Scientist: The target is the quinol monooxygenase YgiN from Granulicella, possibly just one domain of it.

Target sequence: MAFFGGGEKVQVVAEIHARTGCKEAVRAMLTALVVPSRKENGCKQYHLHEDTKNPGSFDTCEEWASEALLEEHLGRAKQTLEQAEPLLDGDLKLVVLKLLV

Starting nanobody, numbered sequentially along the chain: QVQLQESGGGLVQAGGSLRLSCAASGTIPNVIFMGWYRQAPGKEREFVATILEDGSTDYADSVKGRFTISRDNAKNTVYLQMNSLKPEDTAVYYCAVFILDEGVYSYWGQGTQVTVSS

Backbone model:
Amino acid sequence: MAFFGGGEKVQVVAEIHARTGCKEAVRAMLTALVVPSRKENGCKQYHLHEDTKNPGSFDTCEEWASEALLEEHLGRAKQTLEQAEPLLDGDLKLVVLKLLV
Amino acid sequence: QVQLQESGGGLVQAGGSLRLSCAASGTIPNVIFMGWYRQAPGKEREFVATILEDGSTDYADSVKGRFTISRDNAKNTVYLQMNSLKPEDTAVYYCAVFILDEGVYSYWGQGTQVTVSS
């Protein structure tokens, strides 16, 4: 059964950086999260990218049906990132966006 | 549920070696990677080494060339061979496994003390 959250669809770009020496573990962890994230209620798009000039720096480009459904996802993602903190360089940077065109 | 038990810690003189073991019990679902972390008193826990399911490895710069992570092919035990130990390697060493089960989860052992005297 699908639930629609209130409000408009939202777009997300998130930046995640691996500590030196940790890029393979972080790449594997983030890759493992792609399919489960796409299956979450409200996920319309979820793509993982790696910076071609800075291996170990990753971005996601995401679309969610509502801000409420995004917040449910973020709660789960933050738990994983807290558990992985020793592998990560700095905090998750996240921008919530509205599609204009 | 995975339970992890570290062993092999102890007191060793600088320049010496230790081999840590981490035995996992219980059913291990889809393992993403296993690894070793360490924490000295008053400091944050830091990454030491990781081994992925495909056998590829990562190391912290401070231990490269001195430490080697490996695993038993049965996937129930991971090892950390620590050579050329230095006083700054003194810490509690923790084993961890990261698995995929509807999300990413980590399980951690209780830790084993490594003390390197000068």

Colleague: All structures and binding effects here are computed rather than measured, so they may be mistaken.

Scientist: The binder's Leu52 in CDR2 rests against target Glu24 and Ala25, and its Leu100 in CDR3 against target Ala32. Is p.Leu52Phe with p.Leu100Pro an upgrade?

Colleague: No, a large predicted downgrade, with no reliable bound arrangement. The ring may crowd the target helix, or proline may distort CDR3, but this pair cannot tell us which.

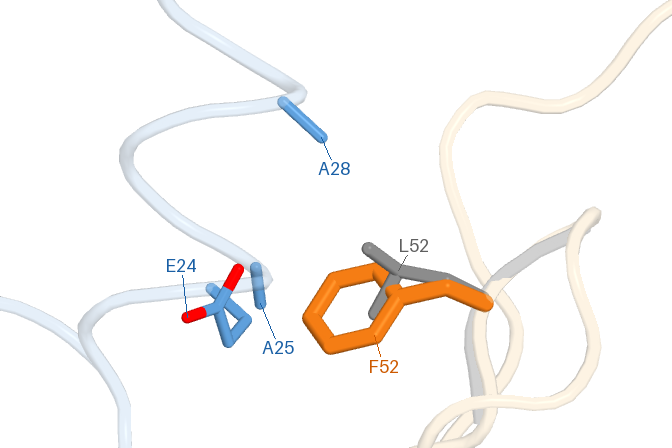
Binder p.Leu52Phe laid onto the earlier design's pose near Glu24, Ala25 and Ala28, with the old side chain gray, the new one orange and target residues blue. Each close-up shows one of several predicted models, with close polar atoms joined by dashes; the description keeps to bonds found in a majority of the models.

Scientist: Binder Phe33 in CDR1 contacts target Ala25 and Leu87. Binder Asp58 in CDR2 touches target Gly21, Cys22 and Glu24, and hydrogen-bonds to the backbone of Glu24 and Ala25. Does p.Phe33Asp with p.Asp58Tyr reduce the binder's hold?

Colleague: Yes, the predicted hold is greatly reduced, and no convincing complex emerges. Putting charge against a nonpolar patch and removing a hydrogen-bonding carboxylate could each be costly.

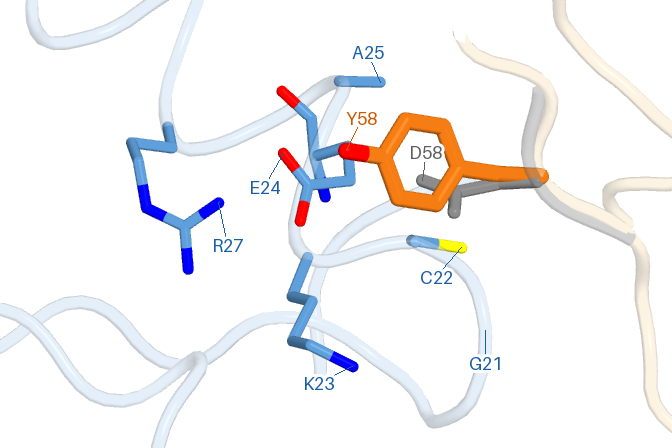
Binder p.Asp58Tyr laid onto the earlier design's pose, beside target Gly21 through Ala25 and Arg27.

Scientist: Binder Val104 in CDR3 sits against target Met29, Leu33 and Thr80. Relative to the starting design, is p.Val104Phe tighter or looser?

Colleague: Much looser, as modelled. The ring keeps target Met29 and Thr80 but leaves Leu33 for Gln83 and Ala84, both of which binder Phe98 loses. Despite a new backbone hydrogen bond to target Gln79, the bulk seems to displace a useful neighbour.

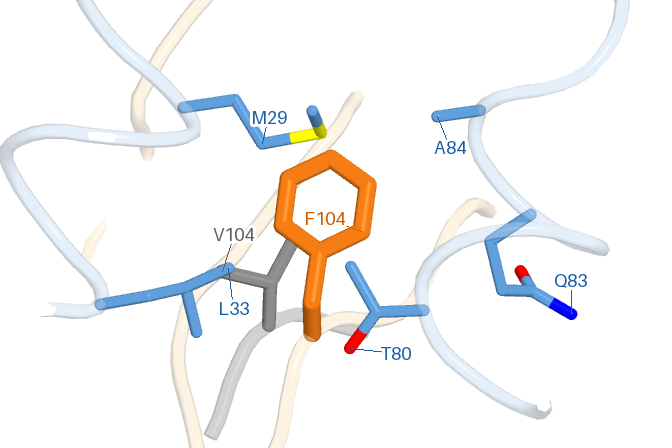
Binder p.Val104Phe among target Met29, Leu33, Thr80, Gln83 and Ala84.

Scientist: Binder Thr50 in CDR2 touches target Ala25. Is p.Thr50Gly an upgrade?

Colleague: No, a steep downgrade in the predictions, which cannot place the binder with confidence. Threonine probably fills a small space against the target, and its branched side chain may also steady the binder's strand.

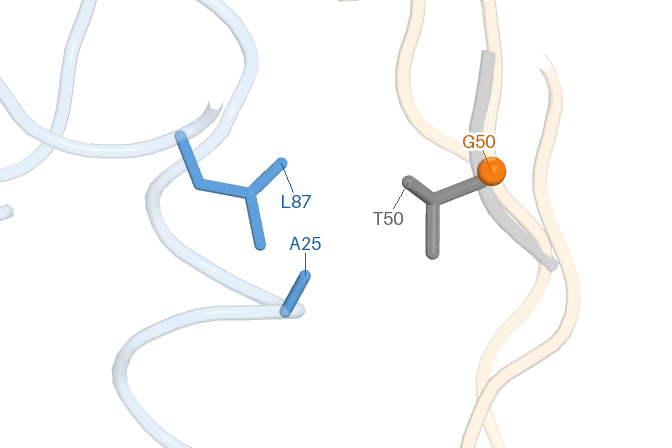
Binder p.Thr50Gly laid onto the earlier design's pose, near target Ala25 and Leu87.

Scientist: Binder Met34 in CDR1 has no lasting target contact, while Asp58 bonds to the backbone of target Glu24 and Ala25. Does p.Met34Thr with p.Asp58Glu weaken the hold?

Colleague: No, the predicted hold becomes firmer, making this the current lead. Binder Thr34 stays off the target, but Glu58 adds packing and a backbone hydrogen bond at target Lys23, and binder Leu100 gains target Pro36. Carboxylates suit the exposed backbone NH groups at the start of a helix, so the longer reach may outweigh the nearby like charge of target Glu24. Neither mutation can take sole credit.

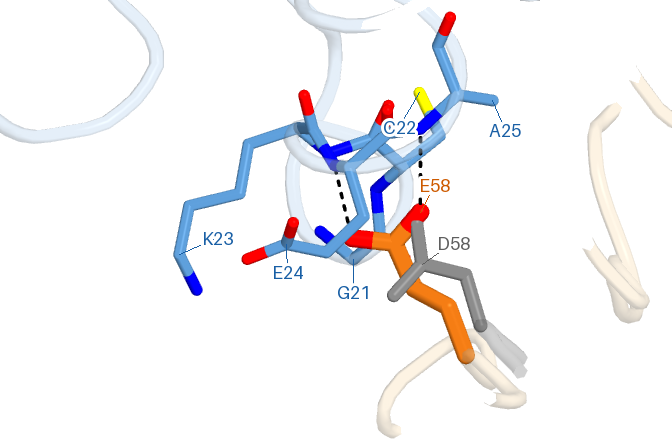
Binder p.Asp58Glu beside target Gly21, Cys22, Lys23, Glu24 and Ala25.

Scientist: Binder Thr50 touches target Ala25, and Glu58 now grips the start of that helix. Against the current lead, is p.Thr50Ile with p.Glu58Pro tighter or looser?

Colleague: Far looser, by prediction. Binder Ile50 still meets target Ala25, but Pro58 only touches target Glu24, with all three backbone hydrogen bonds gone. Binder Tyr37 also loses target Pro86. The missing bonds are a plausible cause, though isoleucine may contribute.

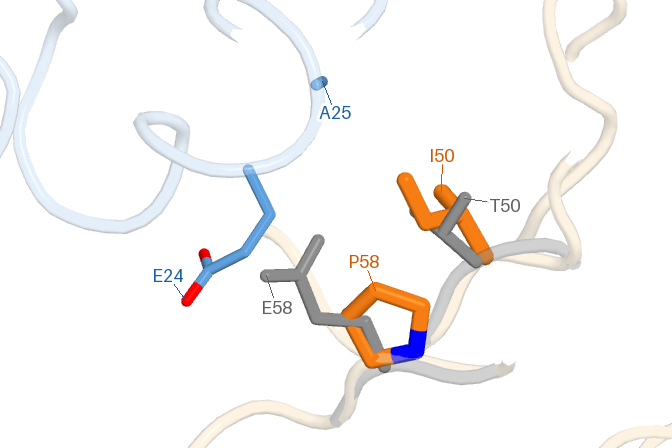
Binder p.Glu58Pro and p.Thr50Ile near target Glu24 and Ala25, with the old binder laid onto the new pose.

Scientist: Binder Val104 contacts target Met29, Leu33 and Thr80, and Ser106, also in CDR3, hydrogen-bonds to target Gln83. Is p.Val104Ser with p.Ser106Val an upgrade?

Colleague: No, a predicted downgrade. Binder Ser104 keeps only target Thr80, and Val106 touches target Gln83 without hydrogen bonds. Small, polar serine probably covers the greasy methionine and leucine poorly, but the two effects are not separated.

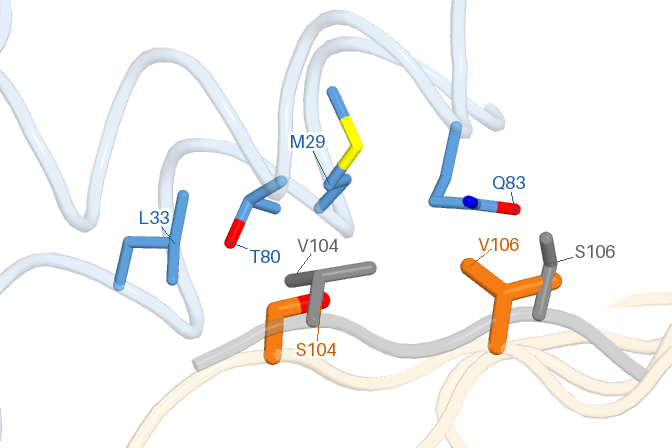
Binder p.Val104Ser and p.Ser106Val with target Met29, Leu33, Thr80 and Gln83.

Scientist: Binder Thr34 makes no steady target contact, and Tyr105 in CDR3 leans on target Gln79. Does p.Thr34Met with p.Tyr105Pro reduce the hold?

Colleague: Yes, the computed hold drops sharply. Binder Met34 stays off the target, and Pro105 only grazes target Gln83. Binder Leu100 loses target Pro36, and Val104 loses target Met29 and Leu33. Proline may bend the loop away, although restoring methionine could also matter.

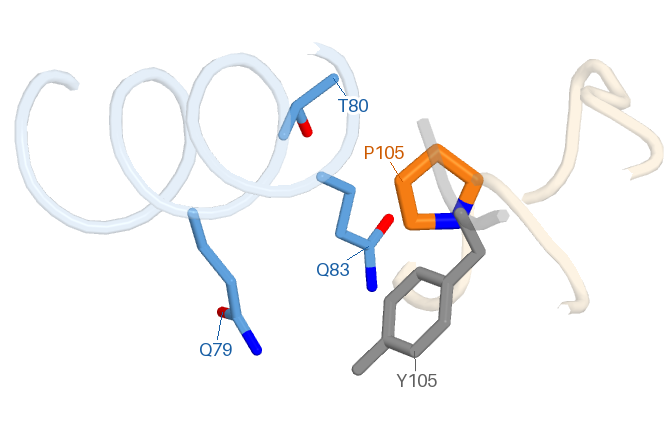
Binder p.Tyr105Pro near target Gln79, Thr80 and Gln83.

Scientist: Back at binder Thr50, against target Ala25, is p.Thr50Tyr tighter or looser than the current lead?

Colleague: It is predicted to be much looser. Tyrosine reaches target Cys22, Glu24 and Ala25, and hydrogen-bonds to the backbone of the last two. But binder Glu58 loses target Gly21 and Cys22, and Leu52 loses target Glu24. The ring apparently intrudes on its neighbours. Together with the glycine result, this suggests a space sized for threonine.

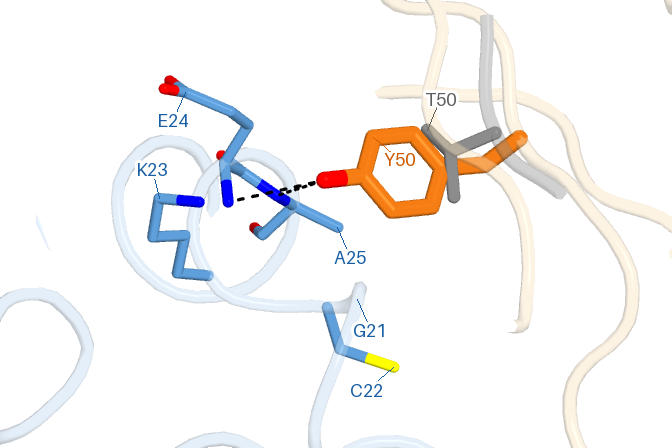
Binder p.Thr50Tyr beside target Gly21 through Ala25.

Scientist: Binder Tyr105 rests on target Gln79. Is p.Tyr105Glu an upgrade?

Colleague: Yes, a predicted upgrade, and it becomes the current lead. Glutamate merely brushes target Gln83, so the contacts don't explain the gain. An exposed polar residue may suit this spot while leaving the backbone freer than proline does.

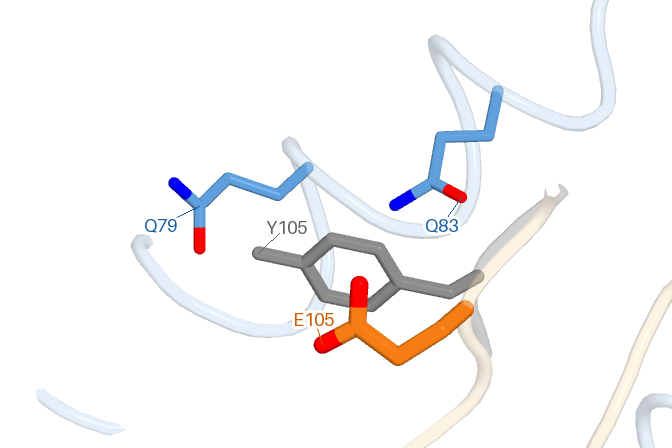
Binder p.Tyr105Glu near target Gln79 and Gln83.

Scientist: Binder Leu52 now touches just target Glu24. Does p.Leu52Phe on its own reduce the hold?

Colleague: Yes, the modelled hold is much reduced. The ring contacts target Glu24, Ala25 and Ala28, and some contacts appear elsewhere. However, binder framework residues Tyr37 and Phe47 lose target Pro86 and Leu87 respectively, and binder Glu58 loses target Gly21. The extra bulk probably tilts the binder out of its fit.

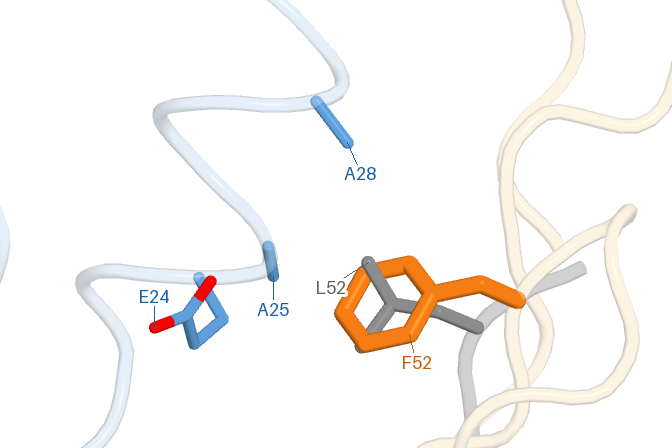
Binder p.Leu52Phe against target Glu24, Ala25 and Ala28.

Scientist: Binder Gly103 in CDR3 hardly reaches target Leu33. Is p.Gly103Trp tighter or looser than the current lead?

Colleague: Tighter in the predictions, so it takes over as the current lead. Tryptophan lies against target Leu33, Pro36, Glu40, Arg76 and Ala77, and hydrogen-bonds to Thr80. Nearby contacts reshuffle: binder Phe98 takes target Met29 from Val104, which takes target Ala32 from Leu100. Binder Arg45 also gains target Pro86. The broad ring seems to fill vacant space between two helices.

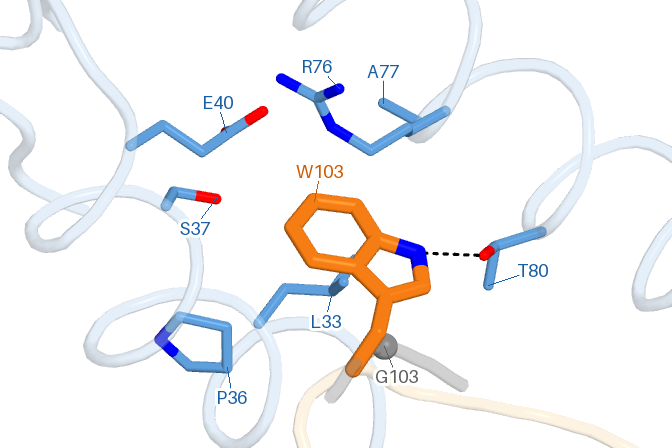
Binder p.Gly103Trp among target Leu33, Pro36, Glu40, Arg76, Ala77 and Thr80.

Scientist: With binder Trp103 spanning those helices, is p.Trp103Leu an upgrade?

Colleague: No, a computed downgrade. Leucine touches only target Arg76, and the reshuffle around target Met29 and Ala32 reverses. Being hydrophobic is apparently not enough, since leucine lacks both the ring's breadth and its hydrogen-bond donor.

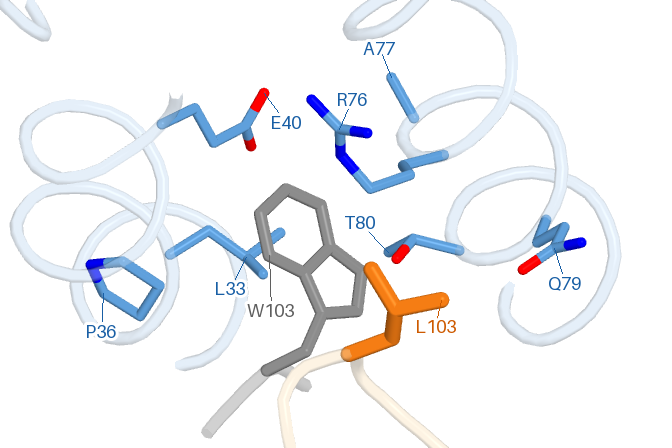
Binder p.Trp103Leu near target Leu33, Pro36, Glu40, Arg76, Ala77 and Thr80.

Scientist: In CDR2, binder Leu52 contacts target Glu24, and Tyr59 skims target Gly21. Does p.Leu52Asp with p.Tyr59Lys weaken the hold?

Colleague: Yes, the predicted hold is far weaker, with no dependable binding position. Aspartate would bring negative charge next to target Glu24 and remove nonpolar packing. That is a reasonable suspect, but the lysine's share is unknown.

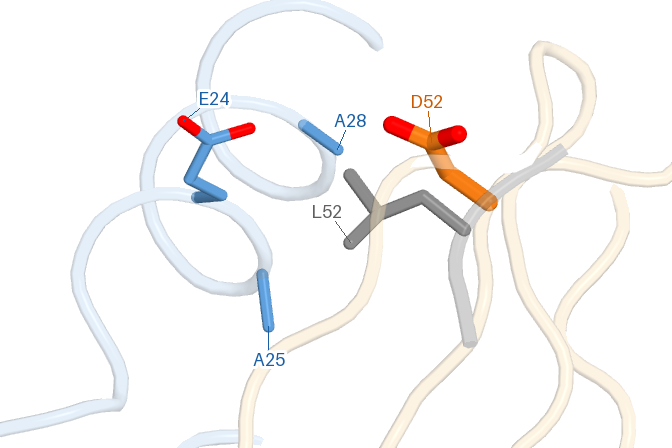
Binder p.Leu52Asp laid onto the earlier design's pose, near target Glu24, Ala25 and Ala28.

Scientist: Binder Phe98 in CDR3 covers target Met29, Gln83 and Ala84. Is p.Phe98Ala tighter or looser than the current lead?

Colleague: Looser, as modelled. Alanine keeps no consistent target contact, and binder Ser106 loses its hydrogen bond to target Gln83. The ring likely bridges the two helices and supports the surrounding loop.

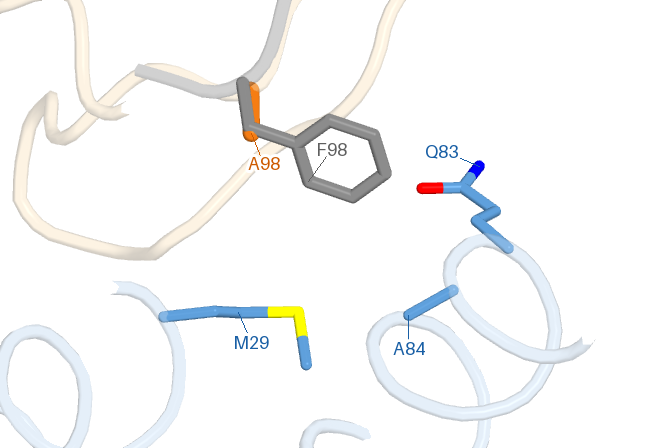
Binder p.Phe98Ala near target Met29, Gln83 and Ala84.

Scientist: Binder Ile32 in CDR1 sits on target Ala28 and Ala32, and Trp103 on the patch around target Leu33 and Arg76. Is p.Ile32Leu with p.Trp103Leu an upgrade?

Colleague: No, a downgrade by prediction. Binder Leu32 only brushes target Ala28, Met29 and Ala32, while Leu103 touches target Arg76 and Gln79. Several peripheral contacts shift too. Losing tryptophan was unfavorable by itself, so it could account for this, leaving the effect of p.Ile32Leu uncertain.

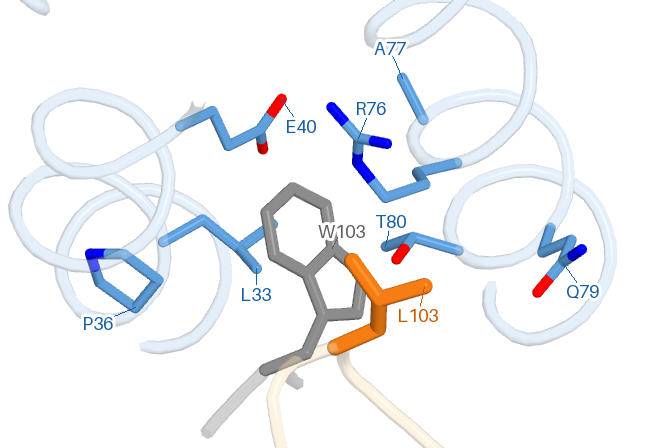
Binder p.Trp103Leu with target Leu33, Pro36, Arg76, Gln79 and Thr80.

Scientist: Binder Ser106 touches and hydrogen-bonds to target Gln83. Does p.Ser106Pro reduce the hold?

Colleague: No, the predicted hold is essentially unaffected, and the current lead keeps its serine. Proline still touches target Gln83 without the bond, and binder Phe98 loses that contact. Binder Trp108 now packs against the glutamine and hydrogen-bonds to it, perhaps compensating. This also makes position 104 the likelier culprit in the earlier p.Val104Ser and p.Ser106Val pair.

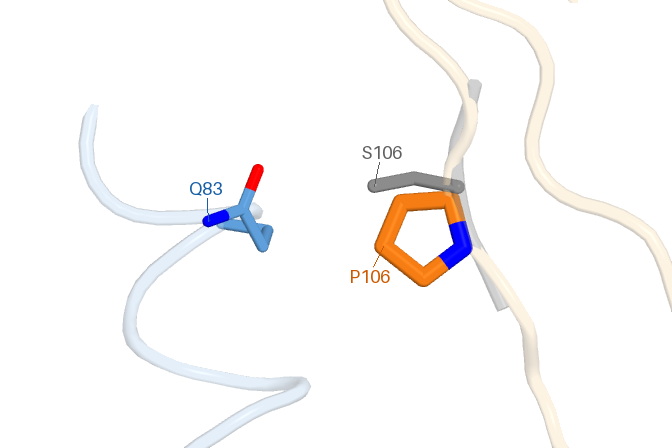
Binder p.Ser106Pro beside target Gln83.

Scientist: Which design comes out best overall?

Colleague: The one carrying p.Met34Thr, p.Asp58Glu, p.Gly103Trp and p.Tyr105Glu. It is predicted to bind far better than the starting nanobody, with a confidently modelled interface.

Final sequence: QVQLQESGGGLVQAGGSLRLSCAASGTIPNVIFTGWYRQAPGKEREFVATILEDGSTEYADSVKGRFTISRDNAKNTVYLQMNSLKPEDTAVYYCAVFILDEWVESYWGQGTQVTVSS

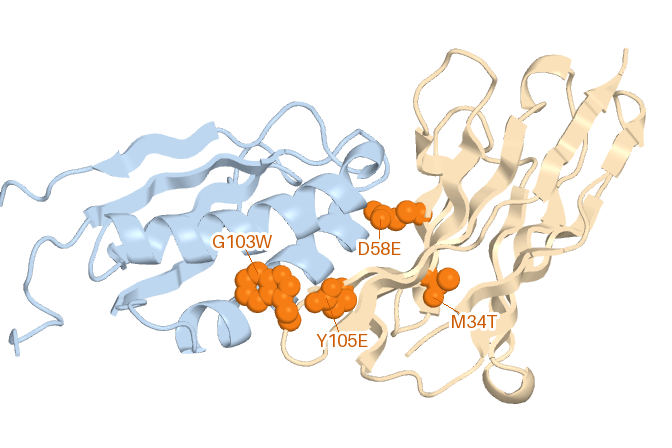
The whole final complex, with the target pale blue, the binder pale orange and side chains that differ from the start as orange spheres.

Scientist: So what does this target want from a binder?

Colleague: The predictions favor a broad aromatic, tryptophan, at binder position 103, between target Leu33, Pro36, Arg76 and Thr80. They favor compact, nonpolar Val104 beside it, and the Phe98 ring across target Met29, Gln83 and Ala84. At position 58 they point to a carboxylate meeting the backbone of target Lys23 to Ala25, flanked by modestly sized Thr50 and Leu52. Glutamate is preferred to tyrosine at 105, while 106 accepts serine or proline.

Binder Ile32, Phe33, Tyr37 and Phe47 supply further packing around target Ala25, Ala28, Ala32, Pro86 and Leu87, though none is tested alone. The predictions argue against rings at binder positions 50, 52 and 104, and against shrinking 50, 98 or 103. Paired mutations also cast suspicion on aspartate at 33 or 52 and proline at 58 or 105. Bulk appears to pay where it fills open space without pushing neighbours off the target.